# Binder notebook: a bacterial ribosome-associated protein

The target was a ribosome-associated protein from bacteria; the chain shown may be one domain of it.

Target sequence: METGTTKNIEINAEPIALYQILKFEALVSSGGEAKAAIDDGRVLVNGEVETRRRKKIMSGDIVEFEGERFNVVLK

Starting design, a 75-residue minibinder: SLLSEEEQDFVVNILKRIKNFFMSIMARLAELGPAGKEAIKIADYMQDKIEDAIFKRLEKLLSEEEVDEIDRRAR

This is the structural model for those sequences.
């Protein structure tokens, strides 16, 4: 069961690189931490593990990290 | 693609040298303990900006798949 706890992340422009979402939304403390999290398979995009640091993310994509789900929305 | 395979290899090597340089700097800063924490954040930010500038240019010269492969190879 997906919870009703999916949070929205607003981006100013698309596409945006996956590692930049983690940085910009302060989900990690540094760019190095974002890249490591992705490299280690700790980030899902649309339900699948994503290991490409610069995976292009668009509005409507769902990013999951540390058990939280984020819906990407273009401002 | 607008870059030969040999030119792509060269870029991978440059990215690895950038990565290794910043890892070395941050390791030295970490030896300072709490006094080095702000400098580490600055170094991490500079690494991200330098790498992003390189990748923005690569994205104009290569397919998304080729860019992702260079990023993966340079880890």
């Amino acid at each position: 069961m997906e919870t009703g706890t999916t949070k929205n992340i607003e981006i100013n422009a698309e596409p945006i690189a996956l590692y930049q979402i983690l940085k910009f939304e302060a989900l990690v403390s540094s760019g190095g931490e974002a890249k490591a999290a992705i490299d280690d398979g700790r980030v899902l995009v649309n339900g699948e593990v994503e290991t490409r640091r610069r995976k292009k993310i668009m509005s409507g994509d769902i990013v999951e990290f540390e058990g939280e789900r984020f819906n990407v929305v273009l401002k | 693609s607008l870059l030969s395979e040999e030119e792509q290899d060269f870029v991978v090597n440059i990215l690895k040298r950038i990565k290794n340089f910043f890892m070395s700097i941050m390791a030295r800063l970490a030896e300072l303990g709490p006094a080095g924490k702000e400098a580490i954040k600055i170094a991490d930010y500079m690494q991200d900006k330098i790498e992003d500038a390189i990748f923005k240019r690569l994205e104009k010269l290569l397919s998304e798949e080729e860019v992702d492969e260079i990023d993966r190879r340079a880890r």

Every structure and every effect on binding reported here was computed, with a structure prediction model judging the interfaces it had itself modelled; nothing was measured.

## 1. Leucine at positions 48 and 75

The first mutant put leucine in place of Asp48, in the binder's second helix, and leucine in place of Arg75, at its C-terminal end. Predicted binding was far weaker than for the incumbent, here the starting design, which stayed in place. In the incumbent, the binder's Asp48 formed salt bridges with the target's Lys23 and Lys35. Its Arg75 paired with the target's Asp39, hydrogen-bonded to the backbone of Thr51 and lay against Arg53, despite the like charge there. The model could no longer place the mutant with confidence. Leucine can neither carry charge nor hydrogen-bond through its side chain, which probably explains much of the loss, though the two replacements were not separated.

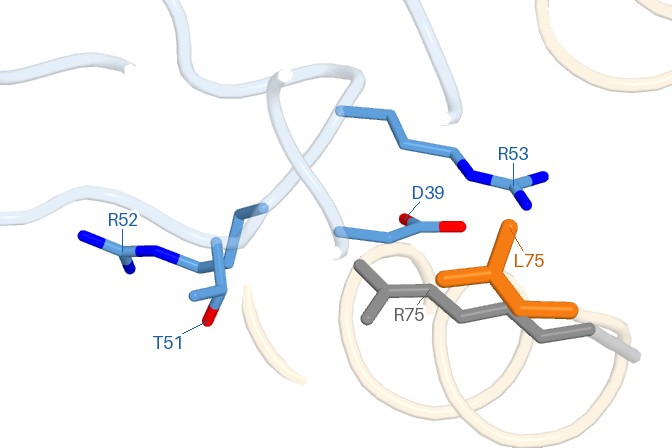
Leucine in place of the binder's Arg75, laid onto the earlier design's pose, near the target's Asp39, Thr51, Arg52 and Arg53; the old side chain is gray, the new one orange and the target's residues blue. Throughout, dashed lines are the polar contacts of just the one model drawn; the text goes by what most predictions agree on, which may be fewer bonds.

## 2. Asparagine at 48, arginine at 71, phenylalanine at 75

This mutant combined asparagine in place of Asp48, arginine in place of Asp71 and phenylalanine in place of Arg75. Computed binding went down sharply, and the incumbent was kept. Asp71, in the binder's third helix, had formed salt bridges with the target's Arg53 and Arg54. Arginine there would set positive against positive, a likely source of repulsion. Asparagine kept some polarity at position 48 but no charge, and phenylalanine could not pair with the target's Asp39. No reliable pose emerged, so the share owed to each replacement is unknown.

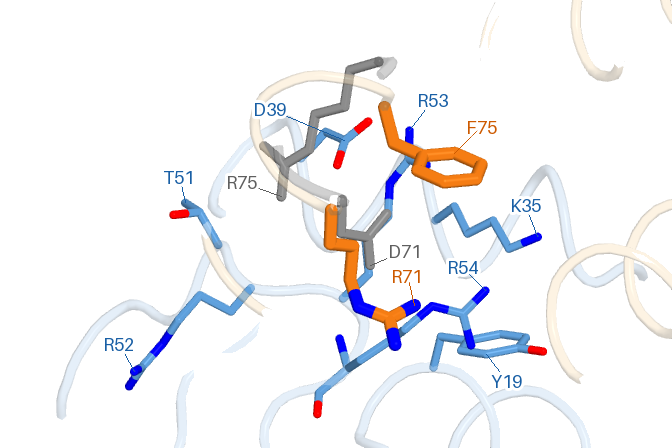
Phenylalanine in place of the binder's Arg75 and arginine in place of Asp71, laid onto the earlier design's pose, near target residues including Asp39, Arg53 and Arg54.

## 3. Glutamine at 52, leucine at 75

Here glutamine stood in place of Asp52, in the binder's second helix, and leucine again in place of Arg75. The pair was predicted to diminish binding greatly, so the incumbent remained. Asp52 had hydrogen-bonded to the target's Tyr19 and Gln20 and formed a salt bridge with its Arg54. Glutamine can still hydrogen-bond but has no charge to offer Arg54, which may have mattered. Leucine at 75 gave up the polar contacts at the other end of the interface, and the binder's placement became uncertain.

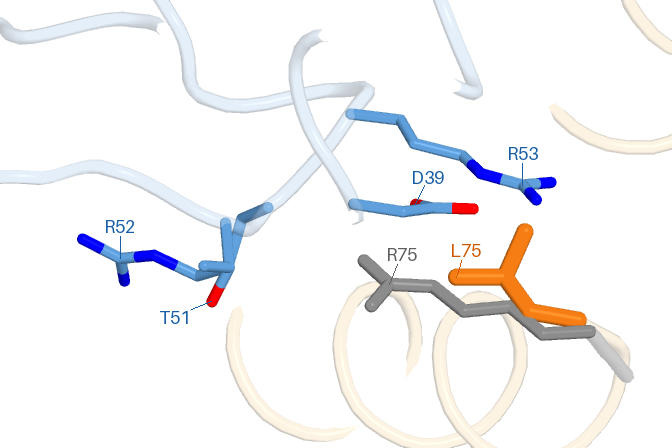
Leucine in place of the binder's Arg75, laid onto the earlier design's pose, near the target's Asp39, Thr51, Arg52 and Arg53.

## 4. Tryptophan at positions 55 and 59

Two residues of the binder's second helix changed: tryptophan in place of Phe55 and tryptophan in place of Glu59. Predicted binding was weaker, by a plain margin rather than a collapse, and the incumbent held. Trp55 still lay against the target's Arg54, as Phe55 had. Trp59 gained broad contact with the target's Pro15, Ile16, Ala17, Arg54 and Lys56, but the salt bridge from Glu59 to Lys56 was gone. Nearby, the binder's Asp52 exchanged its salt bridge with Arg54 for one with Lys23. The added aromatic surface apparently did not make up for the altered charge pairing.

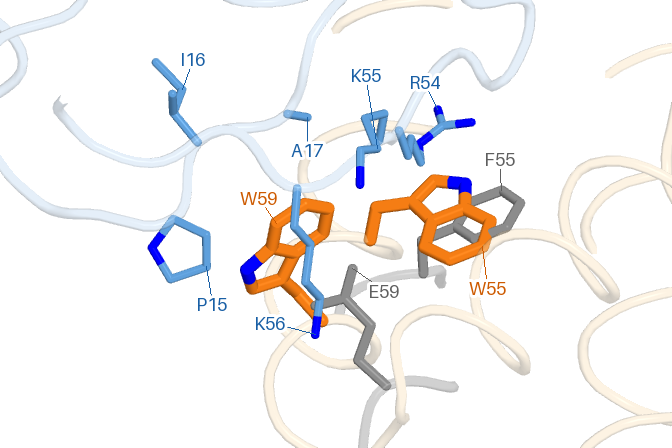
Tryptophan in place of the binder's Glu59 and Phe55, near the target's Pro15, Ile16, Ala17, Arg54, Lys55 and Lys56.

## 5. Lysine at 64, serine at 71

Both replacements sat in the binder's third helix: lysine in place of Glu64 and serine in place of Asp71. Computed binding fell by a large amount, and the incumbent was retained. Glu64 had only grazed the target's Lys56, whereas Lys64 came close to the target's Arg52, positive near positive. Ser71 made no lasting contact, so the salt bridges to Arg53 and Arg54 disappeared. The binder's Glu51 picked up a salt bridge with Arg54, which did not rescue the result. Losing negative charge at both positions probably hurt against so basic a surface.

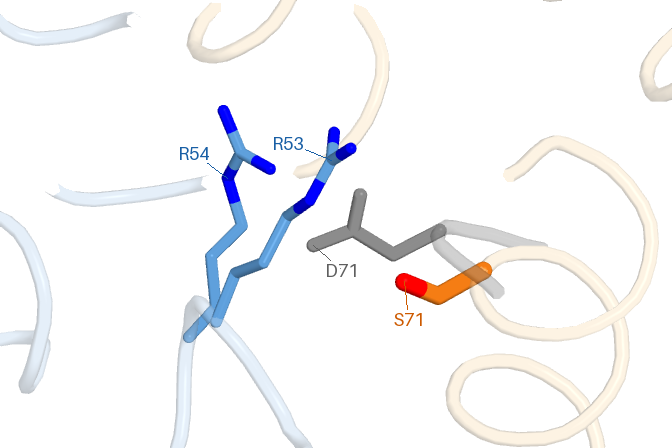
Serine in place of the binder's Asp71, near the target's Arg53 and Arg54.

## 6. Tyrosine at 52, tryptophan at 64, histidine at 75

This mutant carried tyrosine in place of Asp52, tryptophan in place of Glu64 and histidine in place of Arg75. Binding was predicted to be much weaker, leaving the incumbent unchanged. Tyrosine and tryptophan brought bulk and aromatic surface but removed two negative charges facing a positively charged region of the target. Histidine is smaller than arginine and often uncharged, so it was probably a poorer partner for the target's Asp39. No dependable pose was found, and the three effects cannot be told apart.

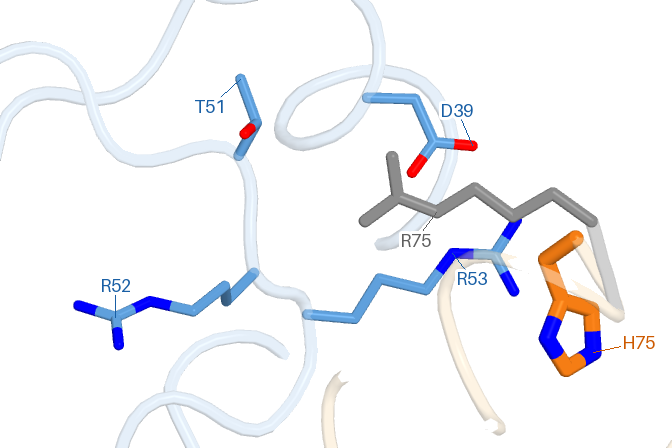
Histidine in place of the binder's Arg75, laid onto the earlier design's pose, near the target's Asp39, Thr51, Arg52 and Arg53.

## 7. Proline at 48, lysine at 51, arginine at 52

Three replacements fell within the binder's second helix: proline in place of Asp48, lysine in place of Glu51 and arginine in place of Asp52. The mutant was predicted to diminish binding severely, and the incumbent stood. Glu51 had formed a salt bridge with the target's Lys35; lysine reversed that charge, as arginine did opposite the target's Arg54. Proline also tends to disrupt a helix. Repulsion and a disturbed helix are both plausible reasons why the model lost its confident placement.

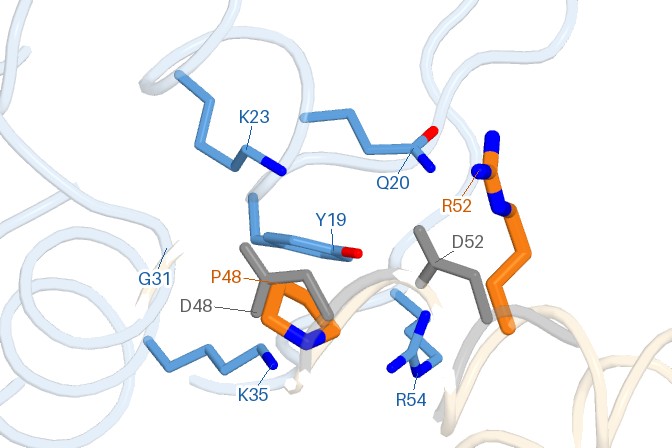
Arginine in place of the binder's Asp52 and proline in place of Asp48, laid onto the earlier design's pose, near target residues including Tyr19, Lys23, Lys35 and Arg54.

## 8. Serine at 48 and 64, lysine at 75

The replacements were serine in place of Asp48, serine in place of Glu64 and lysine in place of Arg75. Computed binding again went far down, so the incumbent carried on. Lysine kept the positive charge at the binder's C-terminal end, yet the mutant as a whole found no trustworthy pose. Serine at 48 was too short and uncharged to replace the salt bridges with the target's Lys23 and Lys35, a likely contributor. Whether lysine alone would have been tolerated remains open.

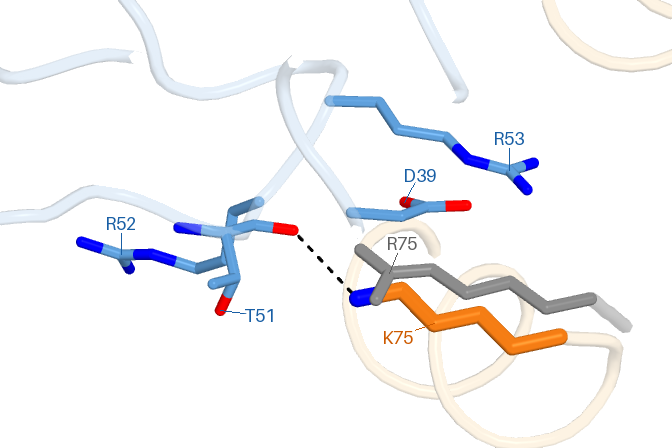
Lysine in place of the binder's Arg75, near the target's Asp39, Thr51, Arg52 and Arg53.

## 9. Serine at 49, glutamine at 75

This mutant had serine in place of Lys49, a second-helix residue without steady target contact, and glutamine in place of Arg75. Predicted binding was weaker, though not drastically, and the incumbent kept its place. Gln75 still hydrogen-bonded to the target's Asp39 and to the backbone of Thr51, and still lay against Arg53. What it lacked was charge, and with it the salt bridge to Asp39. The binder's Asp71 also lost its salt bridge with Arg53, while Glu51 gained one with Arg54. The surviving hydrogen bonds may have limited the damage.

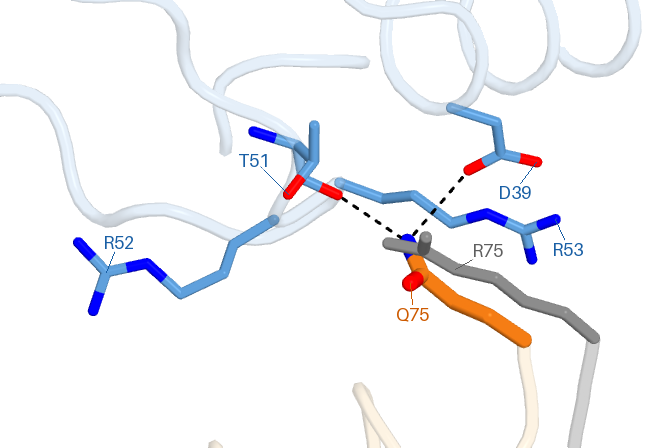
Glutamine in place of the binder's Arg75, near the target's Asp39, Thr51, Arg52 and Arg53.

## 10. Glutamate at 48 and 75, glutamine at 51

Glutamate went in place of Asp48, glutamine in place of Glu51 and glutamate in place of Arg75. The mutant was predicted to bind far more weakly, and the incumbent was not displaced. Its pose shifted. Glu48 held the target's Lys23 but not Lys35, and Gln51 made no steady contact. Glu75 paired with the target's Arg53 but sat near Asp39, negative beside negative. The binder's Arg72 took over contacts with Asp39 and the Thr51 backbone, while Asp44 lost its hydrogen bonds to the backbone of Gly31 and Gly32. The new pairings evidently did not compensate.

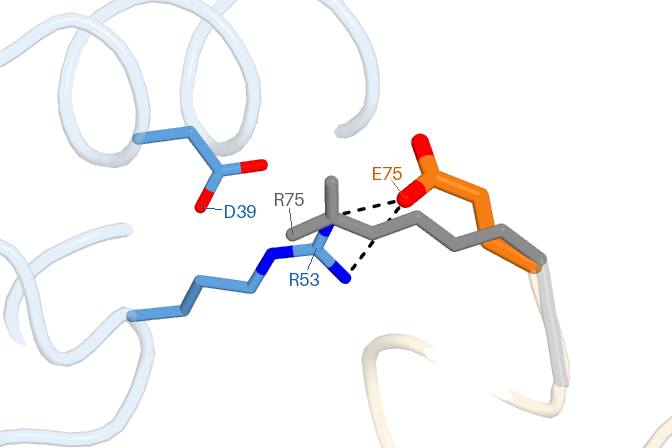
Glutamate in place of the binder's Arg75, with the old binder laid onto the new pose, near the target's Asp39 and Arg53.

## 11. Lysine at 17, valine at 43

Both positions lay away from the target: lysine in place of Arg17, in the binder's first helix, and valine in place of Ala43, in its second. Computed binding nonetheless went down plainly, and the incumbent stayed. Neither residue had a steady target contact before or after, so the contacts do not explain the drop. An effect on the binder's own packing is possible, but nothing here tests it.

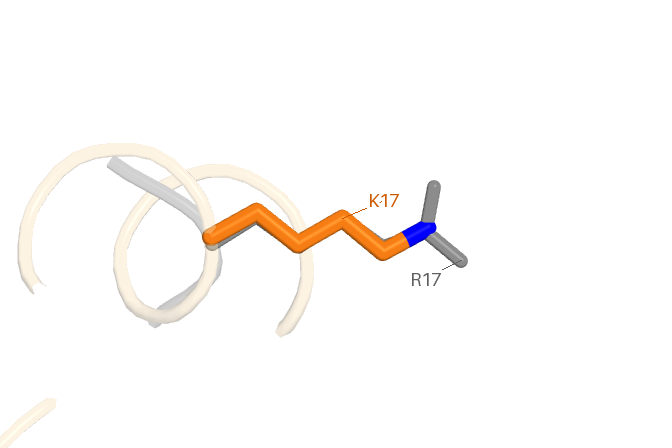
Lysine in place of the binder's Arg17, with no target residue close enough to be drawn.

## 12. Serine at 44, tyrosine at 52, alanine at 64

Serine replaced Asp44, tyrosine replaced Asp52 and alanine replaced Glu64. Predicted binding was drastically weaker, so the incumbent was kept. Asp44, in the binder's second helix, had hydrogen-bonded to the backbone of the target's Gly31 and Gly32. Serine can hydrogen-bond too, but its side chain is shorter. All three replacements removed negative charge, the likeliest common thread, and no confident placement survived.

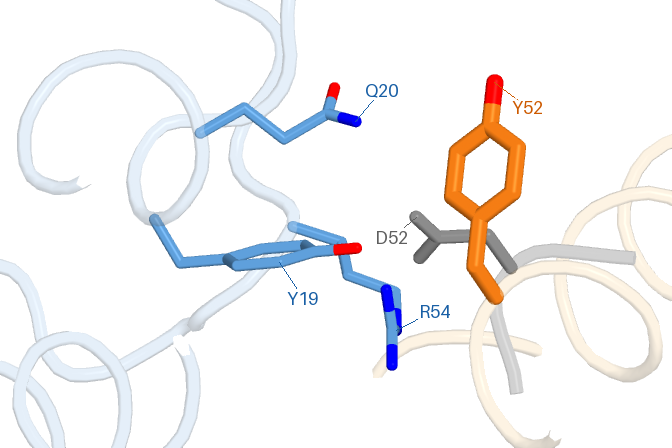
Tyrosine in place of the binder's Asp52, near the target's Tyr19, Gln20 and Arg54.

## 13. Serine at 71, lysine at 75

This mutant joined serine in place of Asp71 to lysine in place of Arg75. It was predicted to weaken binding greatly, and the incumbent endured. Serine left the target's Arg53 and Arg54 without their charged partner at position 71. Lysine preserved positive charge at 75, but that was not enough to give a confident pose in this pairing. The loss of Asp71's charge probably contributed.

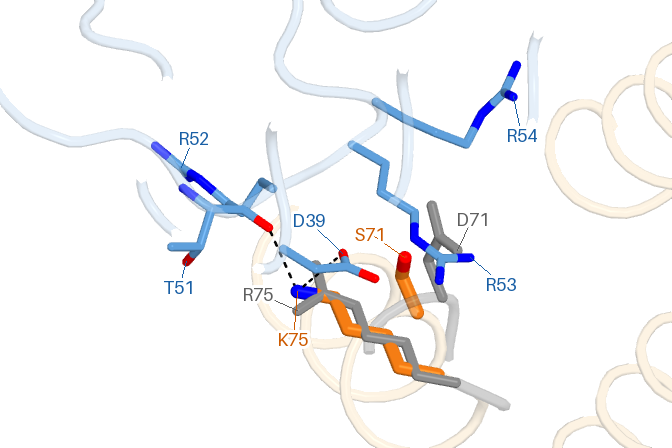
Lysine in place of the binder's Arg75 and serine in place of Asp71, near the target's Asp39, Thr51, Arg52, Arg53 and Arg54.

## 14. Valine at 51, leucine at 55

Valine took the place of Glu51 and leucine the place of Phe55. Computed binding dropped heavily; the incumbent remained. Valine could not form a salt bridge with the target's Lys35. Leucine stayed greasy but lacked the flat aromatic ring that had rested against the target's Arg54. Either loss could have contributed to the uncertain pose.

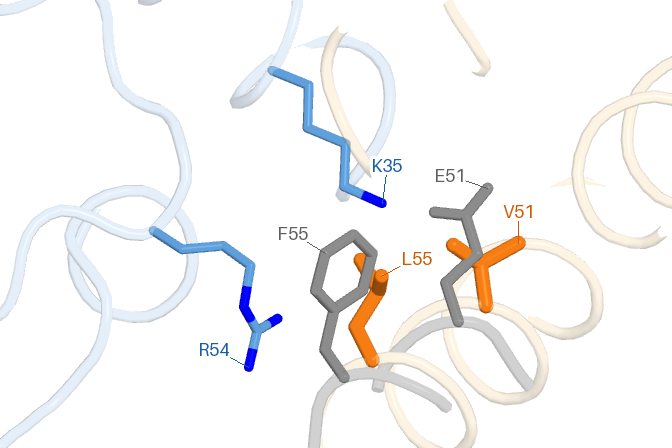
Leucine in place of the binder's Phe55 and valine in place of Glu51, near the target's Lys35 and Arg54.

## 15. Glutamate at 34, glutamine at 46

Two second-helix positions without steady target contact changed: glutamate in place of Pro34 and glutamine in place of Met46. Predicted binding was stronger, and this mutant became the incumbent, carrying both replacements forward. Neither new side chain touched the target steadily, so direct contacts do not account for the gain. Both are more polar than what they replaced, which may have suited the binder's own structure, but the pair was never split.

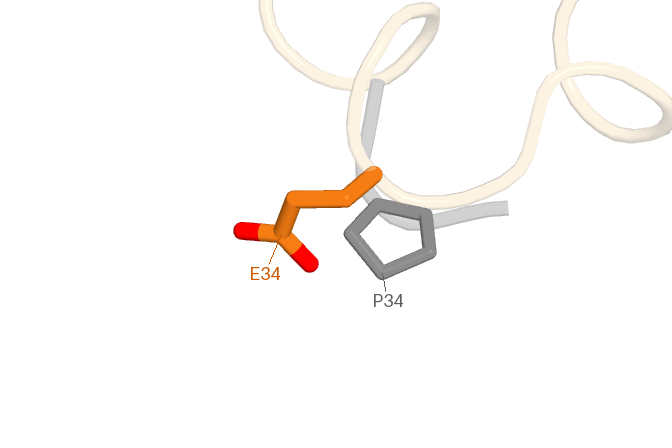
Glutamate in place of the binder's Pro34, with no target residue close enough to be drawn.

## 16. Alanine at 48, serine at 52, asparagine at 68

Built on the new incumbent, this mutant had alanine in place of Asp48, serine in place of Asp52 and asparagine in place of Asp68. Computed binding went far down, and the incumbent was unchanged. Asp68, in the binder's third helix, had rested against the target's Arg52 and formed a salt bridge with it. Three negative charges vanished together, a probable reason why the model lost a reliable pose.

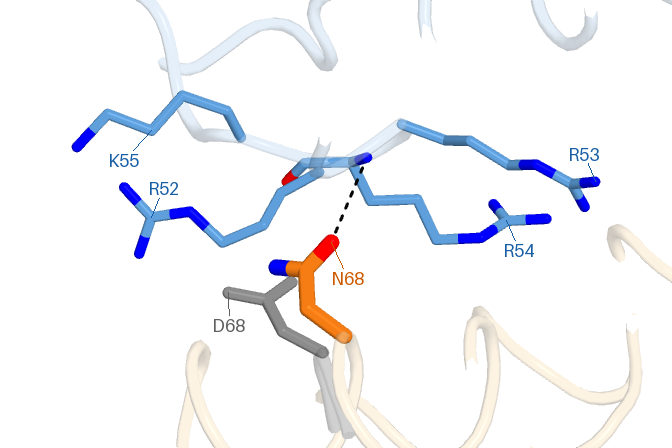
Asparagine in place of the binder's Asp68, near the target's Arg52, Arg53, Arg54 and Lys55.

## 17. Glycine at 39, valine at 50, proline at 63

Glycine replaced Ala39 and valine replaced Ile50, both in the binder's second helix, while proline replaced Ser63 in a loop. The mutant was predicted to boost binding, and it became the incumbent with all three replacements. None of these positions touched the target steadily before or after, so the contacts leave the gain unexplained. Proline can stiffen a loop, which might have helped, but no mutant isolated it.

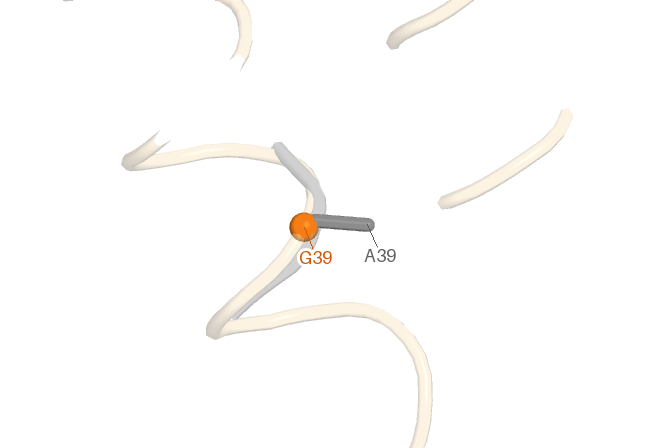
Glycine in place of the binder's Ala39, with no target residue close enough to be drawn.

## The final design

The last incumbent was the best design overall, with far stronger predicted binding than the start. It carried Glu34, Gln46, Gly39, Val50 and Pro63, and kept every original residue that held the target.

Final design: SLLSEEEQDFVVNILKRIKNFFMSIMARLAELGEAGKEGIKIADYQQDKVEDAIFKRLEKLLPEEEVDEIDRRAR

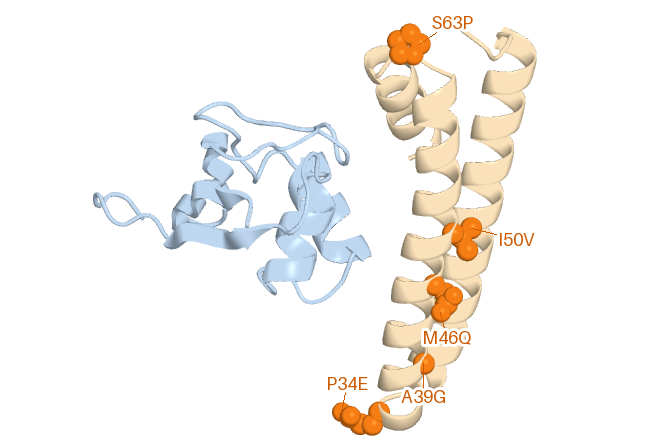
The whole final complex, with the target pale blue, the binder pale orange and the side chains that differ from the start shown as orange spheres.

## What this target wants from a binder

The predictions favored a binder that met the target's basic surface with acidic side chains. In the second helix, Asp48 and Glu51 served the target's Lys23 and Lys35, Asp52 served Tyr19, Gln20 and Arg54, and Glu59 served Lys56. In the third, Asp68 and Asp71 served Arg52, Arg53 and Arg54. Neutral or positive replacements at these positions always accompanied weaker predicted binding, though always in combination with other changes. Even glutamate for Asp48 came with a large loss, in a mutant that also changed two other contact residues.

Asp44 suited the exposed backbone at the target's Gly31 and Gly32. Phe55 offered an aromatic face to Arg54; neither tryptophan nor leucine came with an improvement, but neither was tested alone.

Position 75 favored arginine, which combined charge for the target's Asp39 with a hydrogen bond to the Thr51 backbone. Glutamine, which kept the hydrogen bonds, accompanied a milder loss than the greasy, acidic, histidine or lysine versions, though their companions differed.

The predictions therefore favor keeping this charged network intact, avoiding positive side chains opposite the target's arginines and lysines, and not trading salt bridges for aromatic bulk. Both predicted gains came from changes away from the interface. Such positions merit exploration, but cautiously: the replacements at 17 and 43 also lay outside it, and together they weakened predicted binding.